# Shaping a minibinder to a Bacillota peroxiredoxin

A methionine on one of the target's helices is the landmark of this site: in the starting model, side chains from the binder's first and third helices close around it. The target is a peroxiredoxin from Bacillota, and the binder is a helical miniprotein of 71 residues. Every structure and binding effect described here is computed, and none has been measured.

Target sequence: MAKLTVGDKLPNFTFDTPYQKGLSMYEELKKAPKTALVFLRYYGCPFCQFDMHSYEVSYDKITASGNQFFVVLQSDPDKLKKTLAGHPLPFPIICDPQMKLYKELEIPDGTGMTLAGPNTMTKAAAVKAAGYQHGDYEGIETQLPATFAVDQSGTVTYVHYAEFIDDSATDKQLIDLLA

Starting binder: MSKEEELSQKILERLREAMKKLSGKPRPFVKSELQKKIEEYLAEFSNESSYSEEDMAKVKERLEDFLDVLF

Predicted starting complex, target first:
């Protein structure tokens, strides 16, 4: 499939979370007027841990208008369930350990692109200062993030393919996107 | 652009090329090799006129933080 642009239809797919299996994306889209899909890398990545913490802290603001979001990780659902047992998150995580969704949506893995950009080192310092440490590796290490928003019909209303490893959605961006 | 940002950008470009050559190697080896490259590149730039010892030390710390987060 080609990269998505605004106005395209998001392909329907089934997916697992750490807690539920065999969910349908298009059935989930019906539960809110707007849905964001936030593709990160994998749970052991300190950038992803930092981002997901910011989404947790800002969760009420992000969802204040009755809209929803999903984080997508290359993480295995059963392994992630064990990891999250001590710290559940308020948003669902789509587990794509075979990178089927990443490949279908043509989210770059960074092999032909730089991983680090002008803000990467500043974010890495903040991530380390917050105490996040690198966990287990899952999927493709050079996987880049991406963010999509879709309406209830699956029509894409926003798309961002990251150029750099730190160029994932911030909680402020999700607040604005799902307002 | 600050001198720190300029130096960081130059070293990151060199590290990207080094990372490509280390593709497929064990991750502790990759991290160790990139740490050596950081020292090497900083030494090369220490003899160029534009960068203070303070700027060099700050860039080194941030590059090491970057490797700790990435690896």
């Amino acid at each position: 499939m080609a990269k998505l642009t605004v106005g395209d239809k998001l392909p329907n797919f089934t997916f697992d979370t750490p807690y539920q299996k065999g969910l349908s994306m298009y059935e989930e889209l019906k539960k809110a007027p707007k849905t964001a899909l936030v593709f990160l890398r994998y749970y052991g990545c300190p950038f992803c841990q930092f981002d997901m913490h910011s989404y947790e802290v800002s969760y009420d603001k992000i969802t204040a208008s009755g809209n929803q979001f999903f984080v997508v990780l290359q993480s295995d659902p059963d392994k992630l369930k064990k990891t999250l047992a001590g710290h559940p998150l308020p948003f669902p995580i789509i587990c794509d350990p075979q990178m089927k969704l990443y490949k279908e949506l043509e989210i770059p893995d960074g092999t032909g692109m730089t991983l680090a950009g002008p803000n990467t080192m500043t974010k890495a310092a903040a991530v380390k200062a917050a105490g996040y440490q690198h966990g287990d590796y899952e999927g493709i290490e050079t996987q880049l993030p991406a963010t999509f928003a879709v309406d209830q019909s699956g029509t894409v209303t926003y798309v961002h393919y990251a150029e750099f490893i730190d160029d994932s959605a911030t909680d402020k961006q999700l607040i604005d996107l799902l307002a | 652009m600050s001198k720190e940002e300029e130096l960081s950008q130059k070293i990151l470009e060199r590290l990207r090329e080094a990372m490509k050559k280390l593709s497929g190697k064990p991750r502790p080896f990759v991290k160790s090799e990139l740490q050596k490259k950081i020292e090497e590149y900083l030494a090369e730039f220490s003899n160029e006129s534009s960068y203070s010892e303070e700027d060099m030390a700050k860039v080194k710390e941030r590059l090491e933080d970057f490797l700790d987060v990435l690896f």

That methionine is the target's Met121, contacted by the binder's Ser8, Leu12, Arg62, Leu63 and Phe66. Nearby, binder Asp65 and Asp68 form salt bridges with target Lys128, while binder Arg27 pairs with target Glu141. All substitutions are in the binder, and each mutant is compared with the parent sequence, the best design up to that point.

## The binder's helices and C-terminus

Met19Asp, in helix 1, is predicted to bind more tightly. The methionine only grazes target Leu115, whereas the aspartate lies against Gly112 and Met113 and hydrogen-bonds to the Met113 backbone. Binder Arg16 and Phe66 also reach Met113, though Arg16 leaves Thr114. Exposed backbone offers polar partners, which probably suits a carboxylate better than a hydrophobic chain. Asp19 enters the parent sequence.

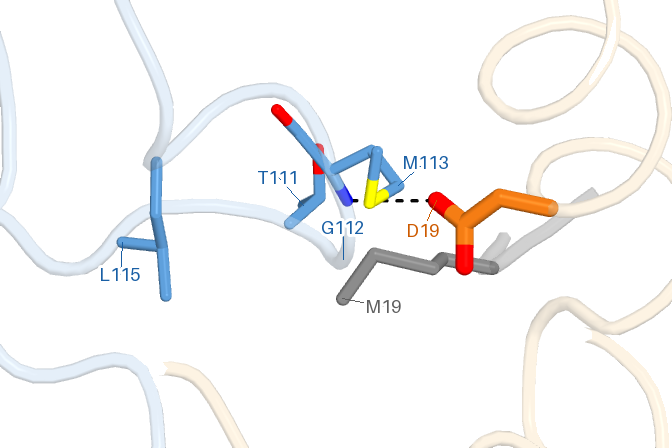
Met19Asp beside target Thr111, Gly112, Met113 and Leu115, with the old side chain in gray, the new one in orange and target residues in blue. Each close-up shows one of several predicted models, with close polar atoms joined by dashes; the text counts only contacts that most of the models share.

Leu34Asp, in helix 2, is a much poorer predicted binder. The leucine only brushes target Met113, yet the mutant cannot be placed on the target with confidence. So small a contact hardly explains this; a charge here may disturb the binder's own hydrophobic packing. Leu34 stays.

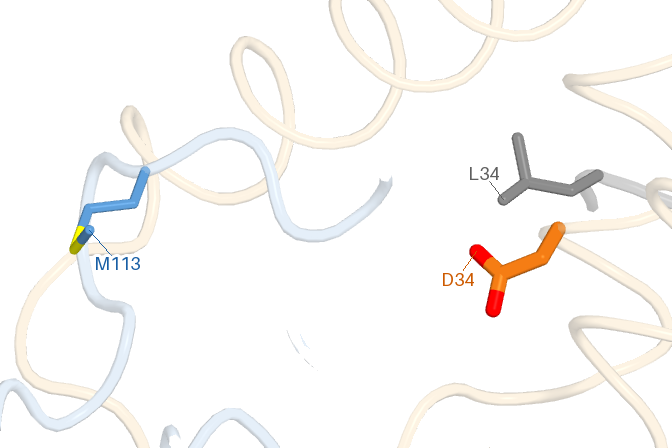
Leu34Asp near target Met113.

Phe71Ala, at the C-terminus, is predicted to destabilize the complex. The backbone hydrogen bond to target Tyr137 survives, but binder Val69 loses touch with target Val127. The ring may help seat the end of helix 3, so that its value is indirect. The parent keeps Phe71.

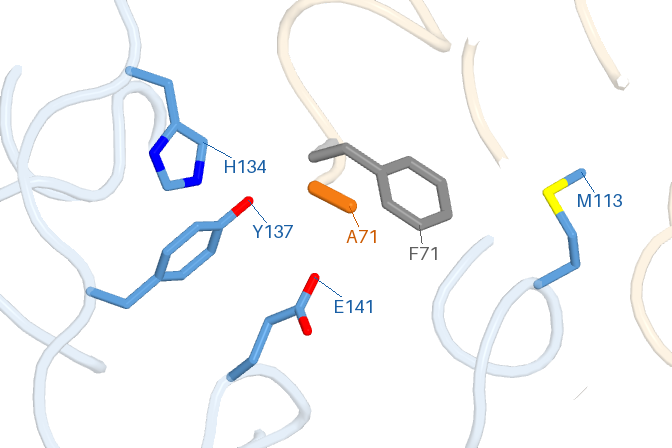
Phe71Ala with target Met113, His134, Tyr137 and Glu141.

Arg16Lys, in helix 1, is predicted to stabilize the complex. Arginine hydrogen-bonds to the backbone of target Met113 and Ala116; lysine keeps only the Ala116 bond and still rests against Met113. The contacts do not explain the gain, although a slimmer positive side chain may fit more easily here. Lys16 is carried forward.

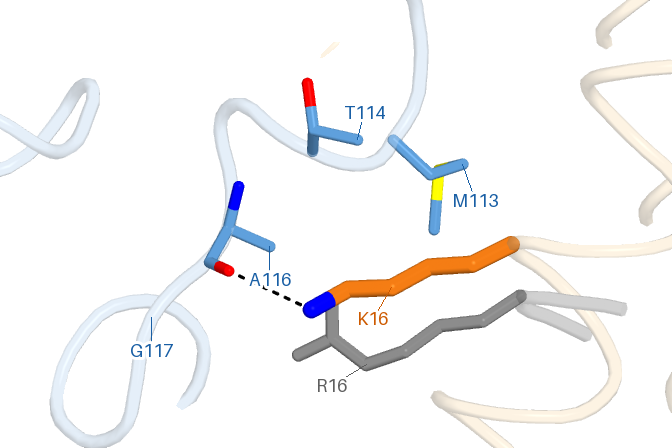
Arg16Lys with target Met113, Thr114, Ala116 and Gly117.

Ser49Ala leaves predicted binding essentially unchanged. Neither residue at this loop position has a lasting contact with the target, and a lost contact between binder Phe66 and target Ala124 has no evident cost. Ser49 remains.

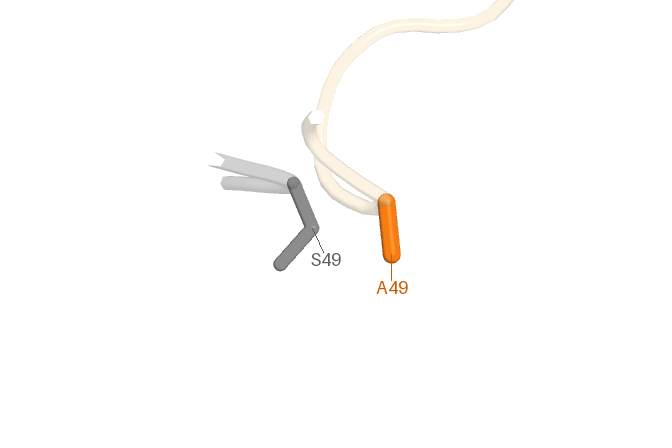
Ser49Ala, with no target residue close enough to draw.

Asp19Asn with Phe71Leu is predicted to bind more weakly. Asparagine still touches target Met113 but gives up its backbone hydrogen bond and the Gly112 contact. Leucine preserves the backbone bond to Tyr137 without supplying a ring. Either change could be responsible, and neither is kept.

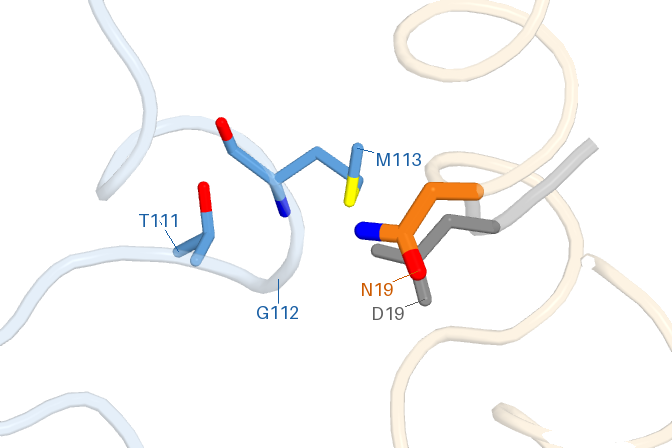
Asp19Asn beside target Thr111, Gly112 and Met113.

Arg27Met with Phe71His gives a poorer predicted binder. In helix 2, methionine stays against target Tyr137 but cannot replace the salt bridge to Glu141. Histidine retains the terminal backbone bond to Tyr137. The missing charge pair is a plausible cause, though the more polar ring could also contribute. The parent is unchanged.

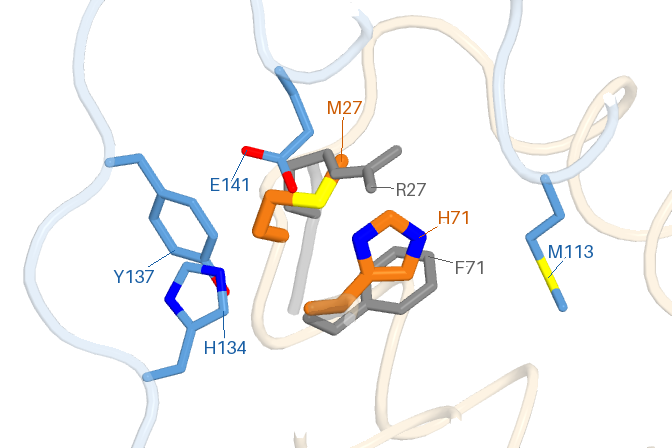
Arg27Met and Phe71His with target Met113, His134, Tyr137 and Glu141.

Leu67Ala with Phe71Met is predicted to destabilize the complex. Shortening Leu67 removes a faint helix 3 contact with target Met113, while Met71 keeps the backbone bond to Tyr137. Binder Leu70 gains target Ile165, but the Arg27 salt bridge and the contact between Phe66 and target Ala124 disappear. These scattered changes suggest a shift in how the binder sits, and both substitutions are dropped.

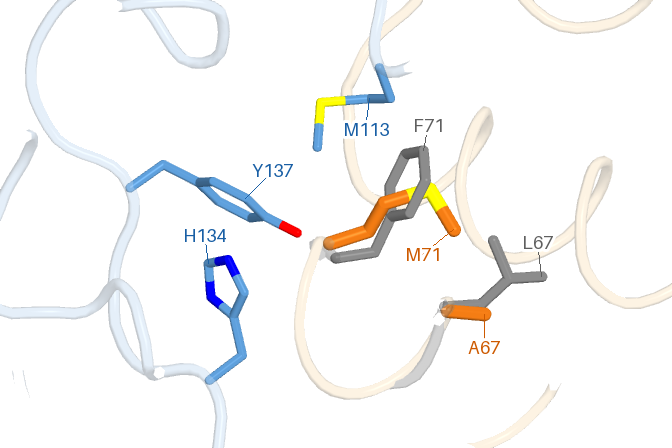
Leu67Ala and Phe71Met with target Met113, His134 and Tyr137.

## Around Met121 and the neighboring surface

Ser8Ala with Leu70Met is predicted to bind more tightly. Alanine keeps the helix 1 contact with target Met121 and is generally a better helix former than serine. In helix 3, Leu70's backbone bond to target His134 gives way to methionine packing against Phe47 and Ile165, while binder Leu15 loses contact with Met113. Both new residues suit nonpolar neighbors, but their shares cannot be separated. Both join the parent sequence.

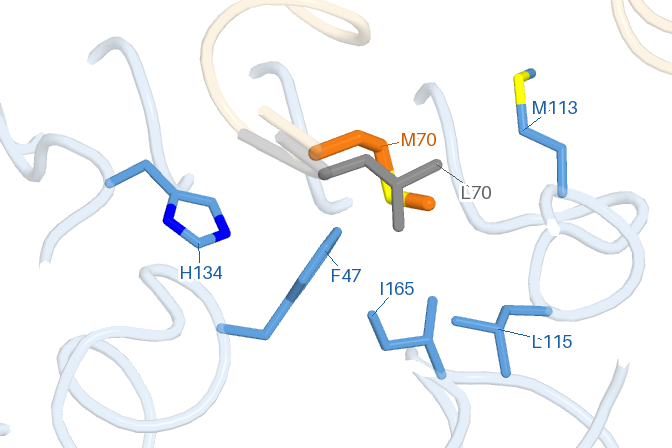
Leu70Met among target Phe47, Met113, Leu115, His134 and Ile165.

Asp19Glu with Arg27Leu is predicted to bind more weakly. Glutamate preserves the bond to the target's Met113 backbone and also touches Gly112, and binder Leu15 returns to Met113. Leucine still contacts Tyr137 and Glu141 but forms no salt bridge, which suggests that touching this acidic residue is no substitute for pairing with it. The mutant is set aside.

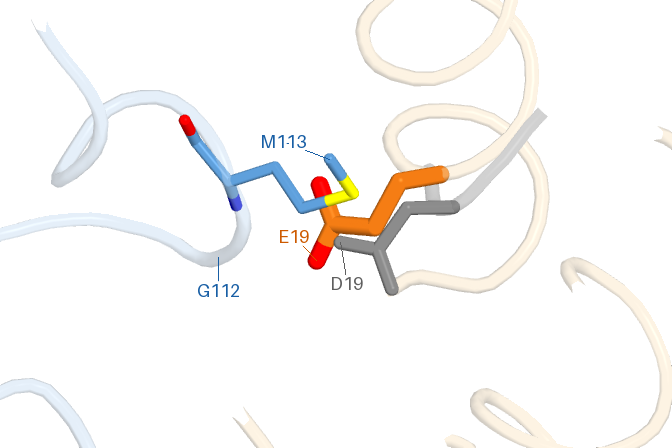
Asp19Glu beside target Gly112 and Met113.

Asp19Glu with Lys60Glu makes no real difference to predicted binding. Glu19 again contacts target Gly112 and bonds to the Met113 backbone, and position 60 in helix 3 has no stable target contact with either charge. Unless the two effects cancel, either acid serves at position 19, which points to Arg27Leu as the liability in the previous mutant. The parent retains Asp19 and Lys60.

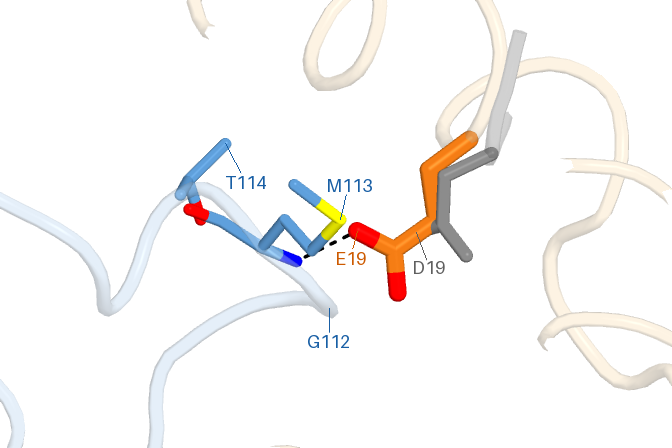
Asp19Glu beside target Gly112, Met113 and Thr114.

Phe66Leu, in helix 3, is a better predicted binder. Leucine holds on to target Thr120, Met121 and Ala124 but gives up the ring's contacts with Met113 and Ala116. Binder Leu67 and Met70 now meet Met113, with Met70 leaving Phe47 and Ile165, and Lys16 trades packing on Ala116 for Thr114. The smaller side chain may let its neighbors settle more comfortably around Met113. Leu66 is adopted.

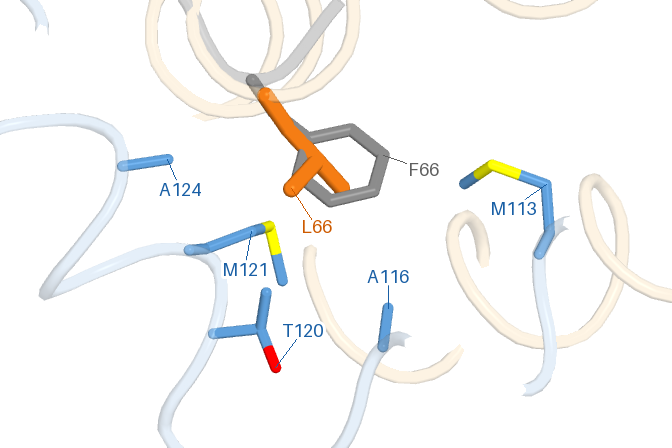
Phe66Leu among target Met113, Ala116, Thr120, Met121 and Ala124.

## Lys128 and the loops

Leu34Phe with Asp68Glu is predicted to destabilize the complex. Phenylalanine contacts target Met113 as Leu34 does in this parent, but binder Leu67 loses its hold there. In helix 3, glutamate abandons the salt bridge to Lys128 and only skims His134, showing that the same charge need not give the same geometry. Crowding or the lost bridge could account for the result, and neither substitution is kept.

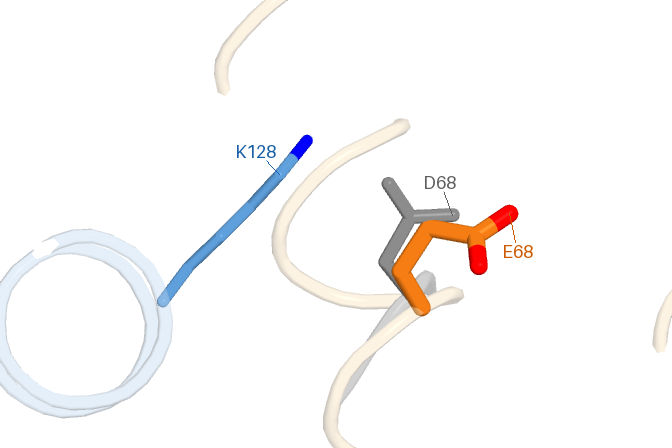
Asp68Glu with target Lys128.

Ser49Ala, tried in the current parent, again has no appreciable effect on predicted binding. This loop position still has no persistent target contact, so the serine stays.

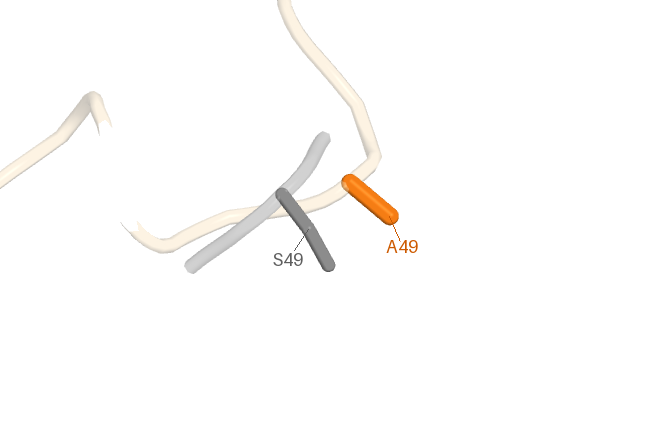
Ser49Ala, with no target residue near enough to show.

Lys20Leu with Val30Arg is predicted to stabilize the complex. Neither original residue holds a regular contact with the target. Leu20, in helix 1, now lies against Thr111 and Thr114, whose methyl groups offer some nonpolar surface, and Arg30, in helix 2, comes just within reach of Gly112 and the acidic Glu141. Binder Gln9 gains a hydrogen bond to the target's Pro118 backbone, Arg27 gains one to Tyr137, and Lys16 packs against Ala116 again. A broader interface probably helps, and the pair passes into the parent sequence.

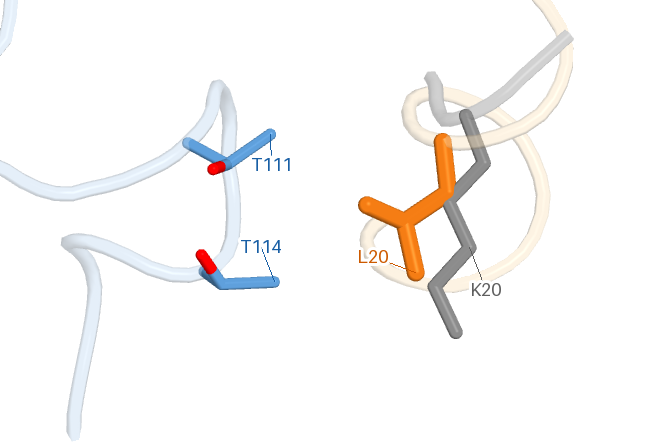
Lys20Leu against target Thr111 and Thr114.

Ser23Met with Met70Tyr is predicted to bind more tightly. In the loop after helix 1, methionine reaches target Thr111 and Gly112, where serine makes no lasting contact. Tyr70 gives up Met70's contact with Leu115 but packs against Met113, Glu141 and Ile165. It also hydrogen-bonds to Glu141 and the Gly112 backbone, while its own backbone bonds to His134. A ring tipped with a hydroxyl seems well matched to this partly polar surface.

The pair's gain comes despite the loss of Arg27's hydrogen bond to target Tyr137, Leu34's contact with Met113 and Leu66's with Thr120. Both substitutions are carried forward.

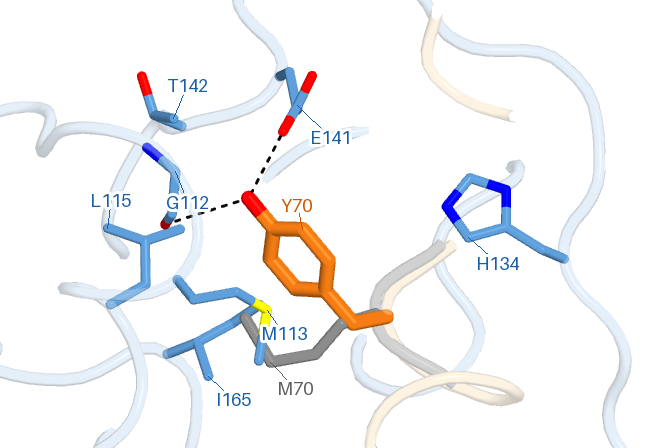
Met70Tyr among target Gly112, Met113, Leu115, His134, Glu141, Thr142 and Ile165.

Gln9Met with Tyr70Met is a poorer predicted binder. In helix 1, Met9 still touches target Pro118 but loses the bond to its backbone. Met70 returns to Met113 and Leu115 without any of the tyrosine's hydrogen bonds. Binder Leu34 and Leu66 recover their lost contacts, while Arg62 leaves target Met121 and Val69 leaves Lys128. Both substitutions remove polar anchors, so neither can be blamed alone, and the parent stands.

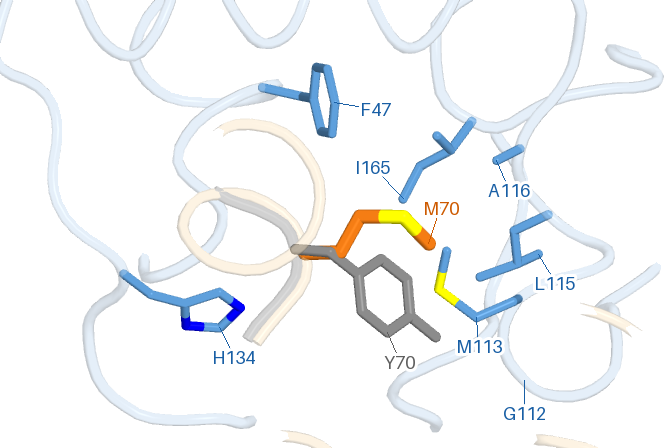
Tyr70Met among target Phe47, Gly112, Met113, Leu115, Ala116, His134 and Ile165.

## The complex as a whole

The best design carries Ser8Ala, Arg16Lys, Met19Asp, Lys20Leu, Ser23Met, Val30Arg, Phe66Leu and Leu70Tyr. It is a far better predicted binder than the starting sequence, and its interface is modelled with confidence.

Final binder: MSKEEELAQKILERLKEADLKLMGKPRPFRKSELQKKIEEYLAEFSNESSYSEEDMAKVKERLEDLLDVYF

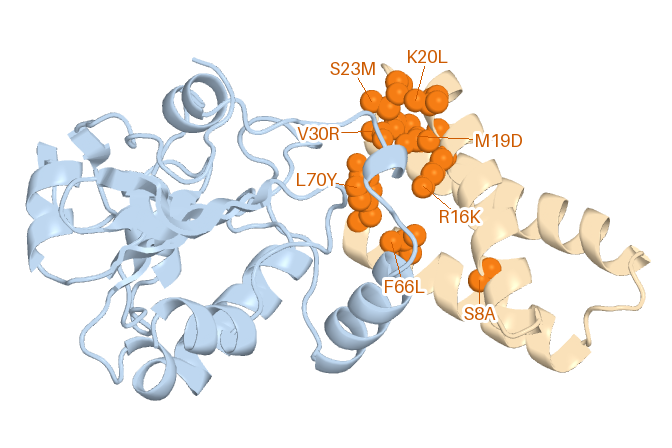
The final complex, with the target in pale blue, the binder in pale orange and side chains that differ from the start as orange spheres.

The predictions favor a nonpolar center around target Met121 and Met113, supplied by binder Ala8, Leu12, Leu63, Leu66 and Leu67, with leucine preferred to phenylalanine at position 66. Val69 extends this packing to target Pro46 and Phe47. Along the target's Thr111 to Pro118 stretch, they favor side chains that hydrogen-bond to backbone: an acid at binder position 19, lysine at 16 and probably glutamine at 9. Leu20 and Met23 add nonpolar cover there, though each was tested only with a partner.

At the edges, the favored design pairs binder Arg27 and Arg30 with target Glu141, and Asp65 and Asp68 with Lys128. It places tyrosine at position 70 for both packing and hydrogen bonding, and keeps phenylalanine at 71. The predictions argue most strongly against aspartate at position 34, and also against alanine at 71. Evidence from paired substitutions further discourages removing the charge at 19 or 27, or lengthening Asp68.